A helical surface that mixes greasy side chains with charged ones poses a chemical dilemma. A binder has to cover the methionine, valine and aromatic rings without stripping water from nearby lysines and carboxylates, unless it offers them new partners. Here that surface belonged to a DUF2019 domain-containing protein from Eubacteriales, and the binder was a nanobody. All structures were predicted, and every outcome came from comparing computed interfaces, not from measurement.

Target sequence: MKDISKIIEDYRNSAVNHWKASCEGDHKTANKYYSRLTKIYKLFLGNREILESVLPQLINDNDYAVQTWASAHSLGLGFMKDEAESRLLFISNLPANEAPSFEAKMTLKVWKDKGTLTF

Starting nanobody: QVQLQESGGGLVQAGGSLRLSCAASGRFDEVKSVGWFRQAPGTEREFVAAILREDGSTYYADSVKGRFTISIDKAKNTVYLQMNSLKPEDTAVYYCAASETEIILASGDYWGQGTQVTVSS

Co-folded model of the target and the binder:
Amino acid sequence: MKDISKIIEDYRNSAVNHWKASCEGDHKTANKYYSRLTKIYKLFLGNREILESVLPQLINDNDYAVQTWASAHSLGLGFMKDEAESRLLFISNLPANEAPSFEAKMTLKVWKDKGTLTF
Amino acid sequence: QVQLQESGGGLVQAGGSLRLSCAASGRFDEVKSVGWFRQAPGTEREFVAAILREDGSTYYADSVKGRFTISIDKAKNTVYLQMNSLKPEDTAVYYCAASETEIILASGDYWGQGTQVTVSS
Repeated sequence: MKDISKIIEDYRNSAVNHWKASCEGDHKTANKYYSRLTKIYKLFLGNREILESVLPQLINDNDYAVQTWASAHSLGLGFMKDEAESRLLFISNLPANEAPSFEAKMTLKVWKDKGTLTF
Repeated sequence: QVQLQESGGGLVQAGGSLRLSCAASGRFDEVKSVGWFRQAPGTEREFVAAILREDGSTYYADSVKGRFTISIDKAKNTVYLQMNSLKPEDTAVYYCAASETEIILASGDYWGQGTQVTVSS
């Protein structure tokens, strides 16, 4: 039995701490949380019901790091693509000290160039 | 786990060329993107170039377009940055970074130790 609330909490925690560790140059910690985000992505890939129960809430999270990761994953999964693109575009125009604006910009660039994202 | 080691930095006159190498060991087959970043004294780290491992797509900062070329030799698990028409403002420590996503992360997931490039007038 997958606990939807726990998955959402783990995703949020992982995205927030990934961004924090990245900003601090703590690559070991950043890699740890990246790996956790990737495990959750693979769960979405393998279970459409979980994807549909979890990802919409994460795309609409208050935290920009969560929004960025969730939007990137949504594009990779072919899910809520228009909303995910709009979210990444908005974030890409924010100050780099407030949001992962570079990551959002590059994710959009790759997406528009290839029409796919892989994780 | 991927380990990255840069090489090829050095001192060069303006207008000259250098080729940086980023040799990867470990689970490079899991890497989706590799990029070069640079940091000059008193500045923030900035993106230079990236390559996607699967199809070889490349991306460049505007400041280096037309002068720098990123490439990959999958057989050697090595990414190169060919730097031509070098300018004093290219002086920096250059870092190789890899990611297990096609999202090009400014922070990267795995980083090398850096290699110094110094371009003299």

Numbering runs sequentially along each chain, not by an antibody scheme, and residues are the binder's unless marked as the target's. Each design was built on the incumbent, the best sequence so far.

Variant Y59N+L105I+D109E behaved as a compromised binder in the prediction. Tyr59 in CDR2 had covered target Met106, Lys109 and Val110 and hydrogen-bonded to target Asp113, a span asparagine probably could not match. The design had no reliable pose, however, and the CDR3 substitutions may have shared the blame.

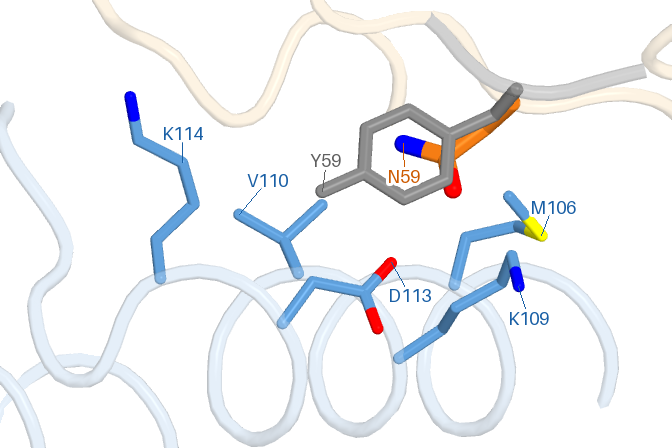
Y59N beside target Met106 and Asp113, with the old side chain gray, the new one orange and target residues blue. The close-ups each come from a single predicted structure, whose polar contacts are dashed; some don't hold up in repeat predictions, and the text doesn't count them.

With L52S+Y59M+Y110L in place, the target was predicted to be engaged worse than by the incumbent. Leu52 had rested against target Lys114, while Tyr110 had no regular partner. No trustworthy pose emerged, but shrinking Leu52 and removing the Tyr59 ring plausibly cost nonpolar coverage.

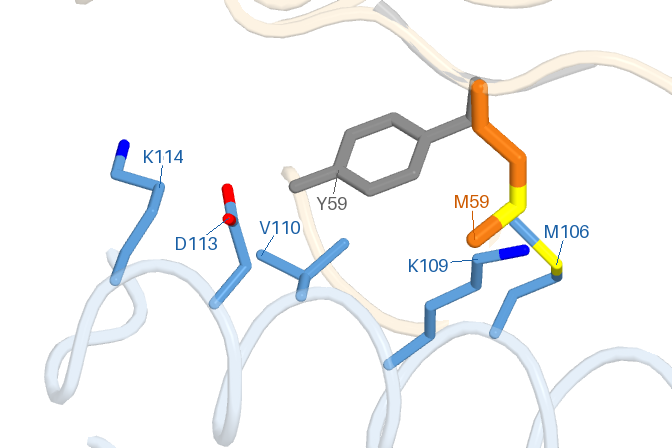
Y59M, overlaid on the incumbent's pose, near target Met106 and Val110.

Relative to the incumbent, D55R+S57A+Y59F made the modelled interaction weaker. Arginine put a positive charge where Asp55 had paired with target Lys114, and phenylalanine lacked the hydroxyl for bonding to target Asp113, which Ser57 had only grazed. With the pose uncertain, these remained suspected causes.

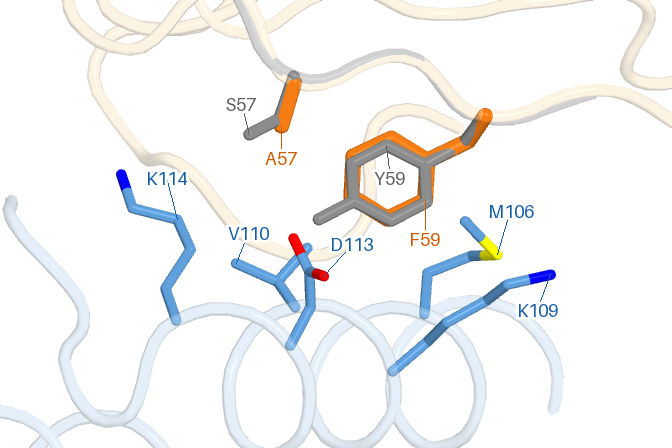
Y59F and S57A on the incumbent's pose, near target Asp113 and Lys114.

Adopting Y59K+E100I+A106G brought a large predicted loss of binding. Lys59 may have been repelled by target Lys109. Glycine also removed the methyl group with which Ala106 had met target Phe102, whereas Glu100 had been peripheral. The design could not be placed reliably.

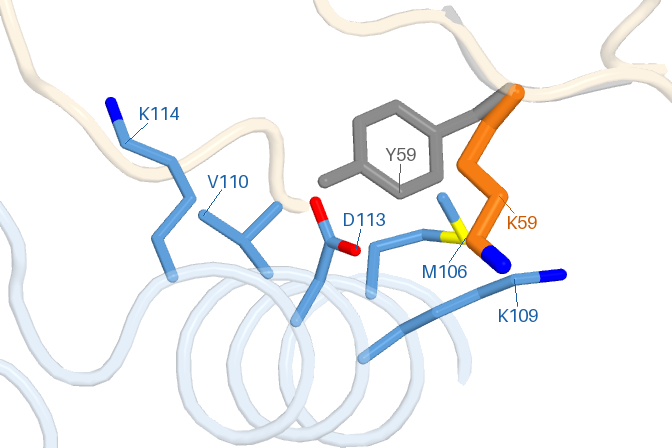
Y59K on the incumbent's pose, near target Lys109 and Asp113.

Variant L52T+A106L+Y110T behaved in the model as roughly equivalent to the incumbent, and was not kept. In a shifted pose, Leu106 reached target Trp69 and Glu103, but the backbone hydrogen bond to that glutamate disappeared, and Thr52 let go of target Lys114. Gains and losses may have cancelled.

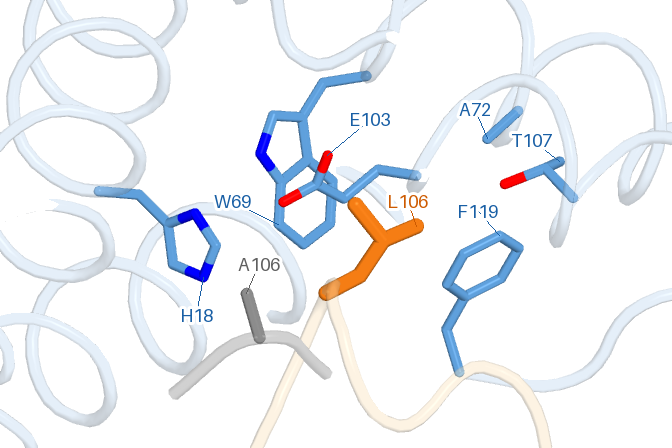
A106L near target Trp69 and Glu103, with the old binder overlaid on the new pose.

With K32D+E102D+I103D in place, predicted engagement was far worse. Glu102 had formed a salt bridge with target Lys114, and Ile103 had nestled against target Thr107 and Phe119. Burying a carboxylate in the isoleucine's place would probably be costly, though no dependable pose confirmed this.

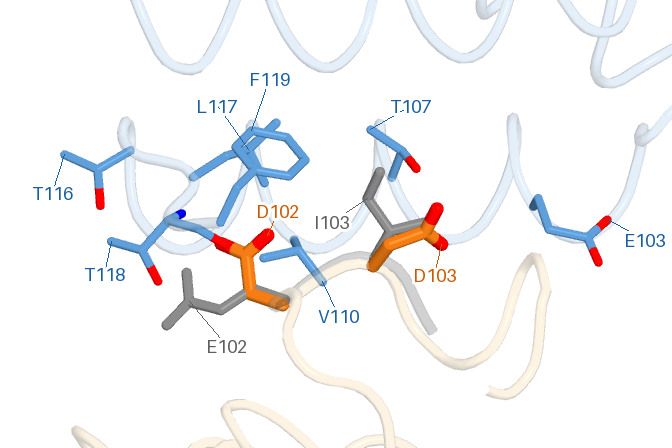
E102D and I103D on the incumbent's pose, near target Thr107, Thr118 and Phe119.

S57V+Y59P+I104V made the computed interaction weaker and left the pose unresolved. Proline removed the tyrosine's ring and hydroxyl and may have distorted the strand. Valine shortened a side chain that had touched target Phe102 and Met106.

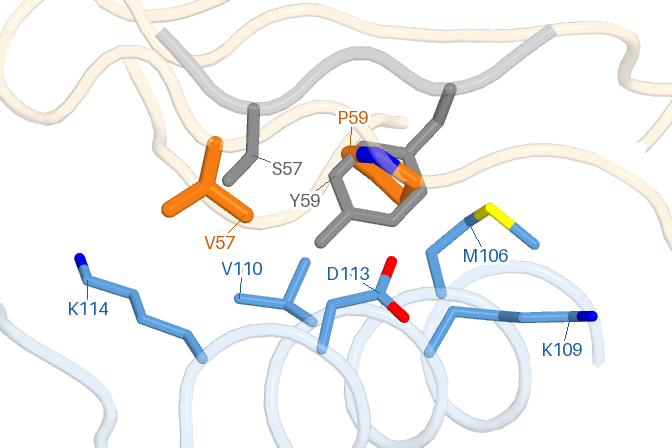
Y59P and S57V near target Met106, Val110 and Asp113.

Taking on L52M+D55N+L105I resulted in a predicted loss of binding. Neutral Asn55 could not keep the salt bridge to target Lys114, and the other substitutions reshaped side chains lying against that lysine and target Glu103. No settled pose distinguished these possibilities.

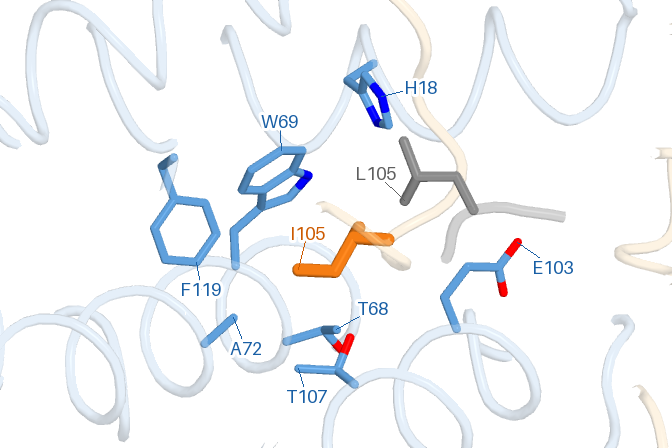
L105I near target Trp69, Glu103 and Phe119.

Variant L105R+S107K+G108V behaved as an improved binder in the prediction and became the incumbent. Where leucine had merely touched target Glu103, Arg105 added a salt bridge. Position 107 left target Ser22 to lie along target Asn31 and Tyr34, and the Val108 backbone hydrogen-bonded to that asparagine. The pose shifted, and these gains apparently outweighed Tyr59 losing its hydrogen bond to target Asp113.

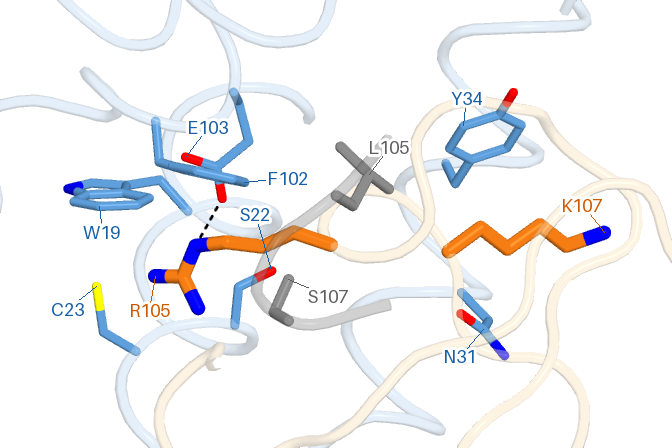
L105R and S107K with target Ser22, Asn31, Tyr34 and Glu103.

With Y59V+I103M+V108Y in place, the target was engaged far worse in the model. Tyr59 and Ile103 had both leaned on target Met106, so that patch may have lost its cover, while a bulky Tyr108 may have crowded target Asn31. The pose was too uncertain to tell.

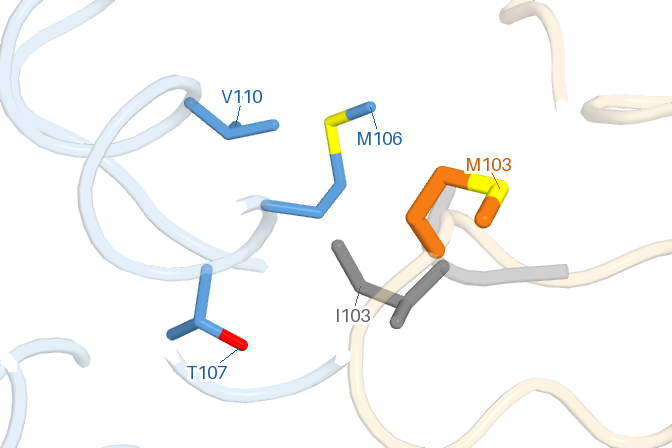
I103M beside target Met106, Thr107 and Val110.

Relative to the incumbent, L52Y+E102D+I104L made the predicted interaction far stronger, and all three were carried forward. Glancing contacts became real packing, with Tyr52 on target Val110 and Lys114, and Leu104 on target Met106. As the pose moved, Tyr59 regained its hydrogen bond to target Asp113. The shorter Asp102 gave up the salt bridge to target Lys114, suggesting that better overall fit more than repaid it.

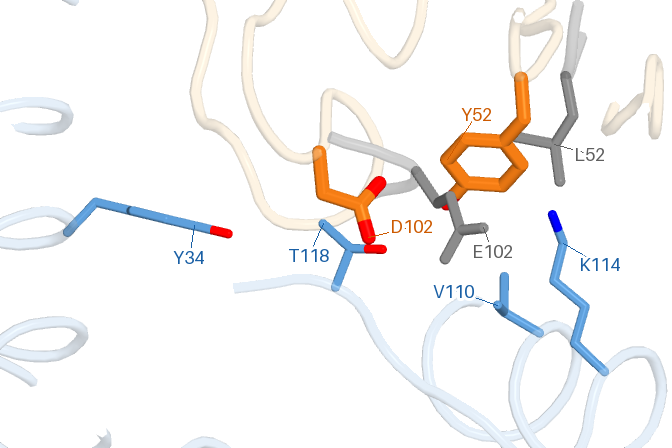
E102D and L52Y with target Tyr34, Val110, Lys114 and Thr118.

Adopting Y52D+T101I+L104V caused a large loss of computed binding. Ile101 and Val104 kept their predecessors' partners, and Asp52 even formed a salt bridge with target Lys114. But the ring on target Val110 was gone, as were hydrogen bonds from Ser57, Tyr59 and Arg105. An extra charge pair seemed a poor exchange.

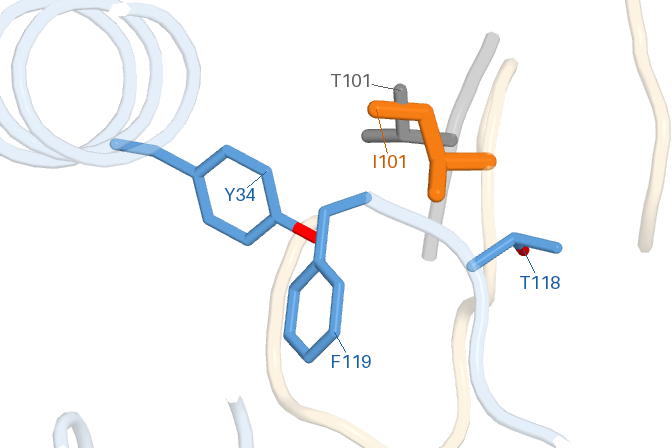
T101I beside target Tyr34 and Phe119.

Variant D55N+A106L+D109L behaved as a severely compromised binder in the model. Leu106 gained packing against target His18 and Trp69, but Asn55 lost target Lys114, and in the altered pose Tyr59 slipped off target Val110 and Asp113. New salt bridges from CDR3 apparently could not offset the loosened CDR2.

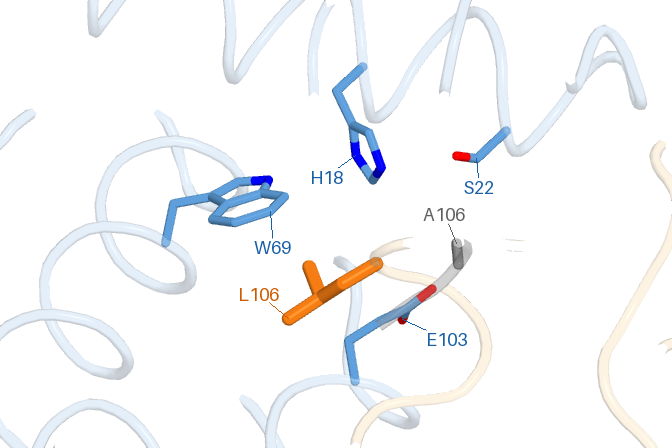
A106L beside target His18 and Trp69.

With E54D+T101A+A106G in place, the target was predicted to be engaged better, and this design became the incumbent. Asp54 paired with target Lys114, whereas the longer glutamate had lacked a steady partner. Ala101 still met target Tyr34, and Gly106 kept the backbone hydrogen bond to target His18. The new salt bridge was a plausible contributor, though never tested alone.

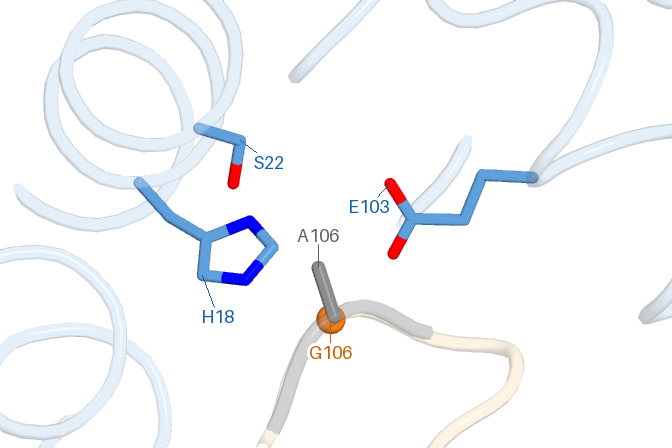
A106G near target His18, Ser22 and Glu103.

S57P+L104F+G106A made the modelled interaction far weaker. Pro57 picked up target Lys109 and Ala106 target Tyr34, but Phe104 only skimmed target Met106. The binder moved, and both Asp54 and Asp55 lost target Lys114, perhaps because the proline or the larger ring did not fit the earlier arrangement.

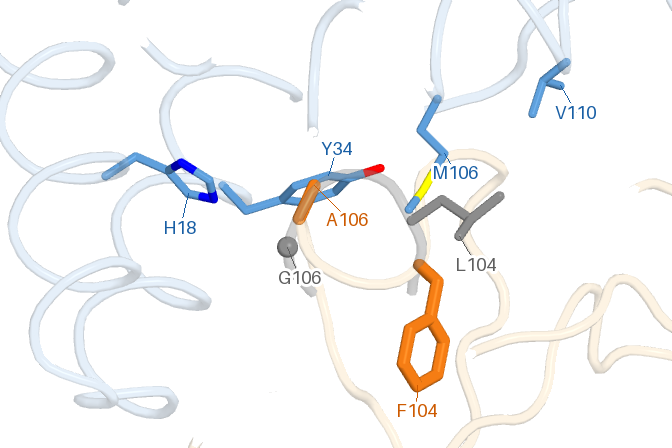
G106A and L104F with target His18, Tyr34 and Met106.

Taking on D54Y+R105Q+D109P led to a large predicted loss of binding, with no credible pose. Tyrosine removed a charge facing target Lys114, and glutamine lacked the length and charge of Arg105, which had lain against target Glu103 and Phe119. Proline may also have strained CDR3.

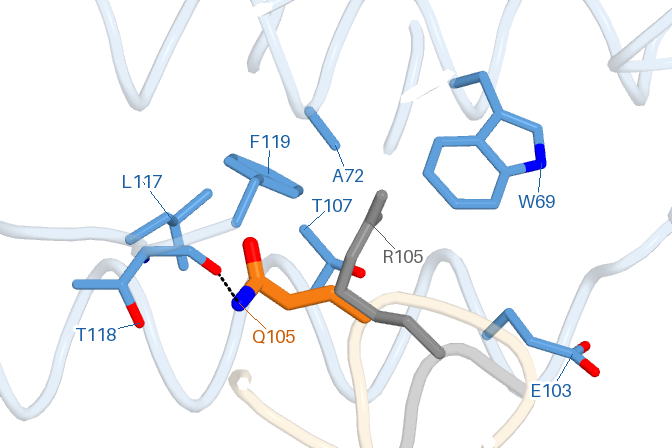
R105Q near target Glu103 and Phe119.

Variant D54R+Y59D+L104F behaved as a badly compromised binder in the prediction. Its placement was unreliable, but in the incumbent's geometry Arg54 would have faced target Lys114 and Asp59 target Asp113, both like-charge pairings. Phenylalanine also replaced the leucine resting on target Met106.

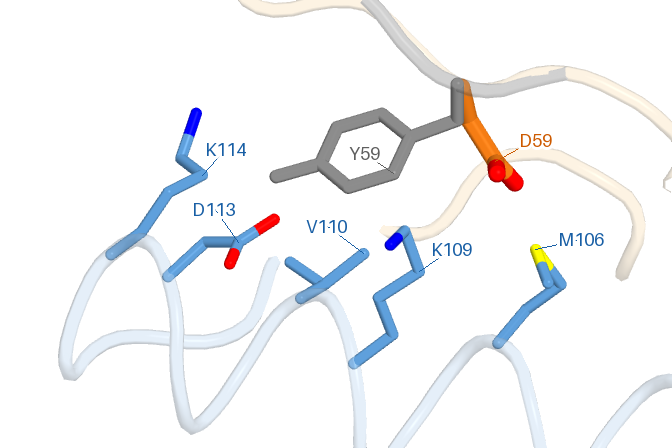
Y59D on the incumbent's pose, near target Met106 and Asp113.

The best design overall carried L52Y+E54D+T101A+E102D+I104L+L105R+A106G+S107K+G108V. It had a confidently modelled interface and was predicted to bind far better than the starting nanobody.

Final sequence: QVQLQESGGGLVQAGGSLRLSCAASGRFDEVKSVGWFRQAPGTEREFVAAIYRDDGSTYYADSVKGRFTISIDKAKNTVYLQMNSLKPEDTAVYYCAASEADILRGKVDYWGQGTQVTVSS

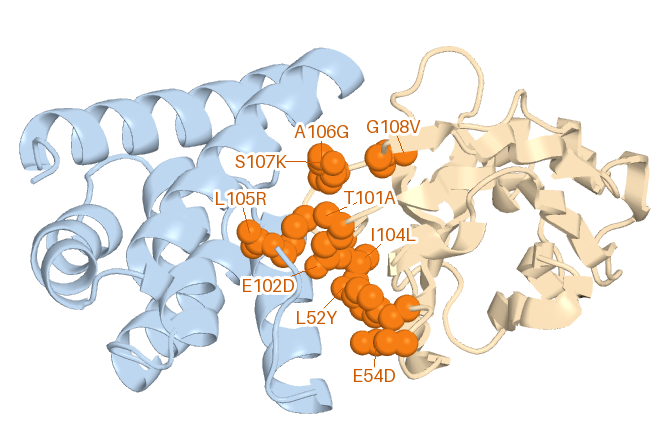
The final complex, with the target pale blue, the binder pale orange and side chains that differ from the start as orange spheres.

The predictions favored nonpolar cover for target Met106 and Val110, supplied by Tyr52, Tyr59 and Leu104, with Tyr59 also hydrogen-bonding to target Asp113. Beside that patch they favored carboxylates, with Asp54 and Asp55 meeting target Lys114 and framework Asp62 meeting target Lys105. In CDR3, the long side chains of Arg105 and Lys107 lay against target Glu103 and Tyr34 respectively, while the backbones of Gly106 and Val108 bonded to target His18 and Asn31. The framework rings Phe47 and Trp111 covered target Phe102 and His27.

Because substitutions always came in groups, these preferences remained inferences. Still, the predictions argued against replacing Tyr59, removing the negative charge at 54 or 55, or putting valine or phenylalanine at 104. They also disfavored trading a packing side chain at 52 or 103 for aspartate, even when, at 52, the trade bought a salt bridge.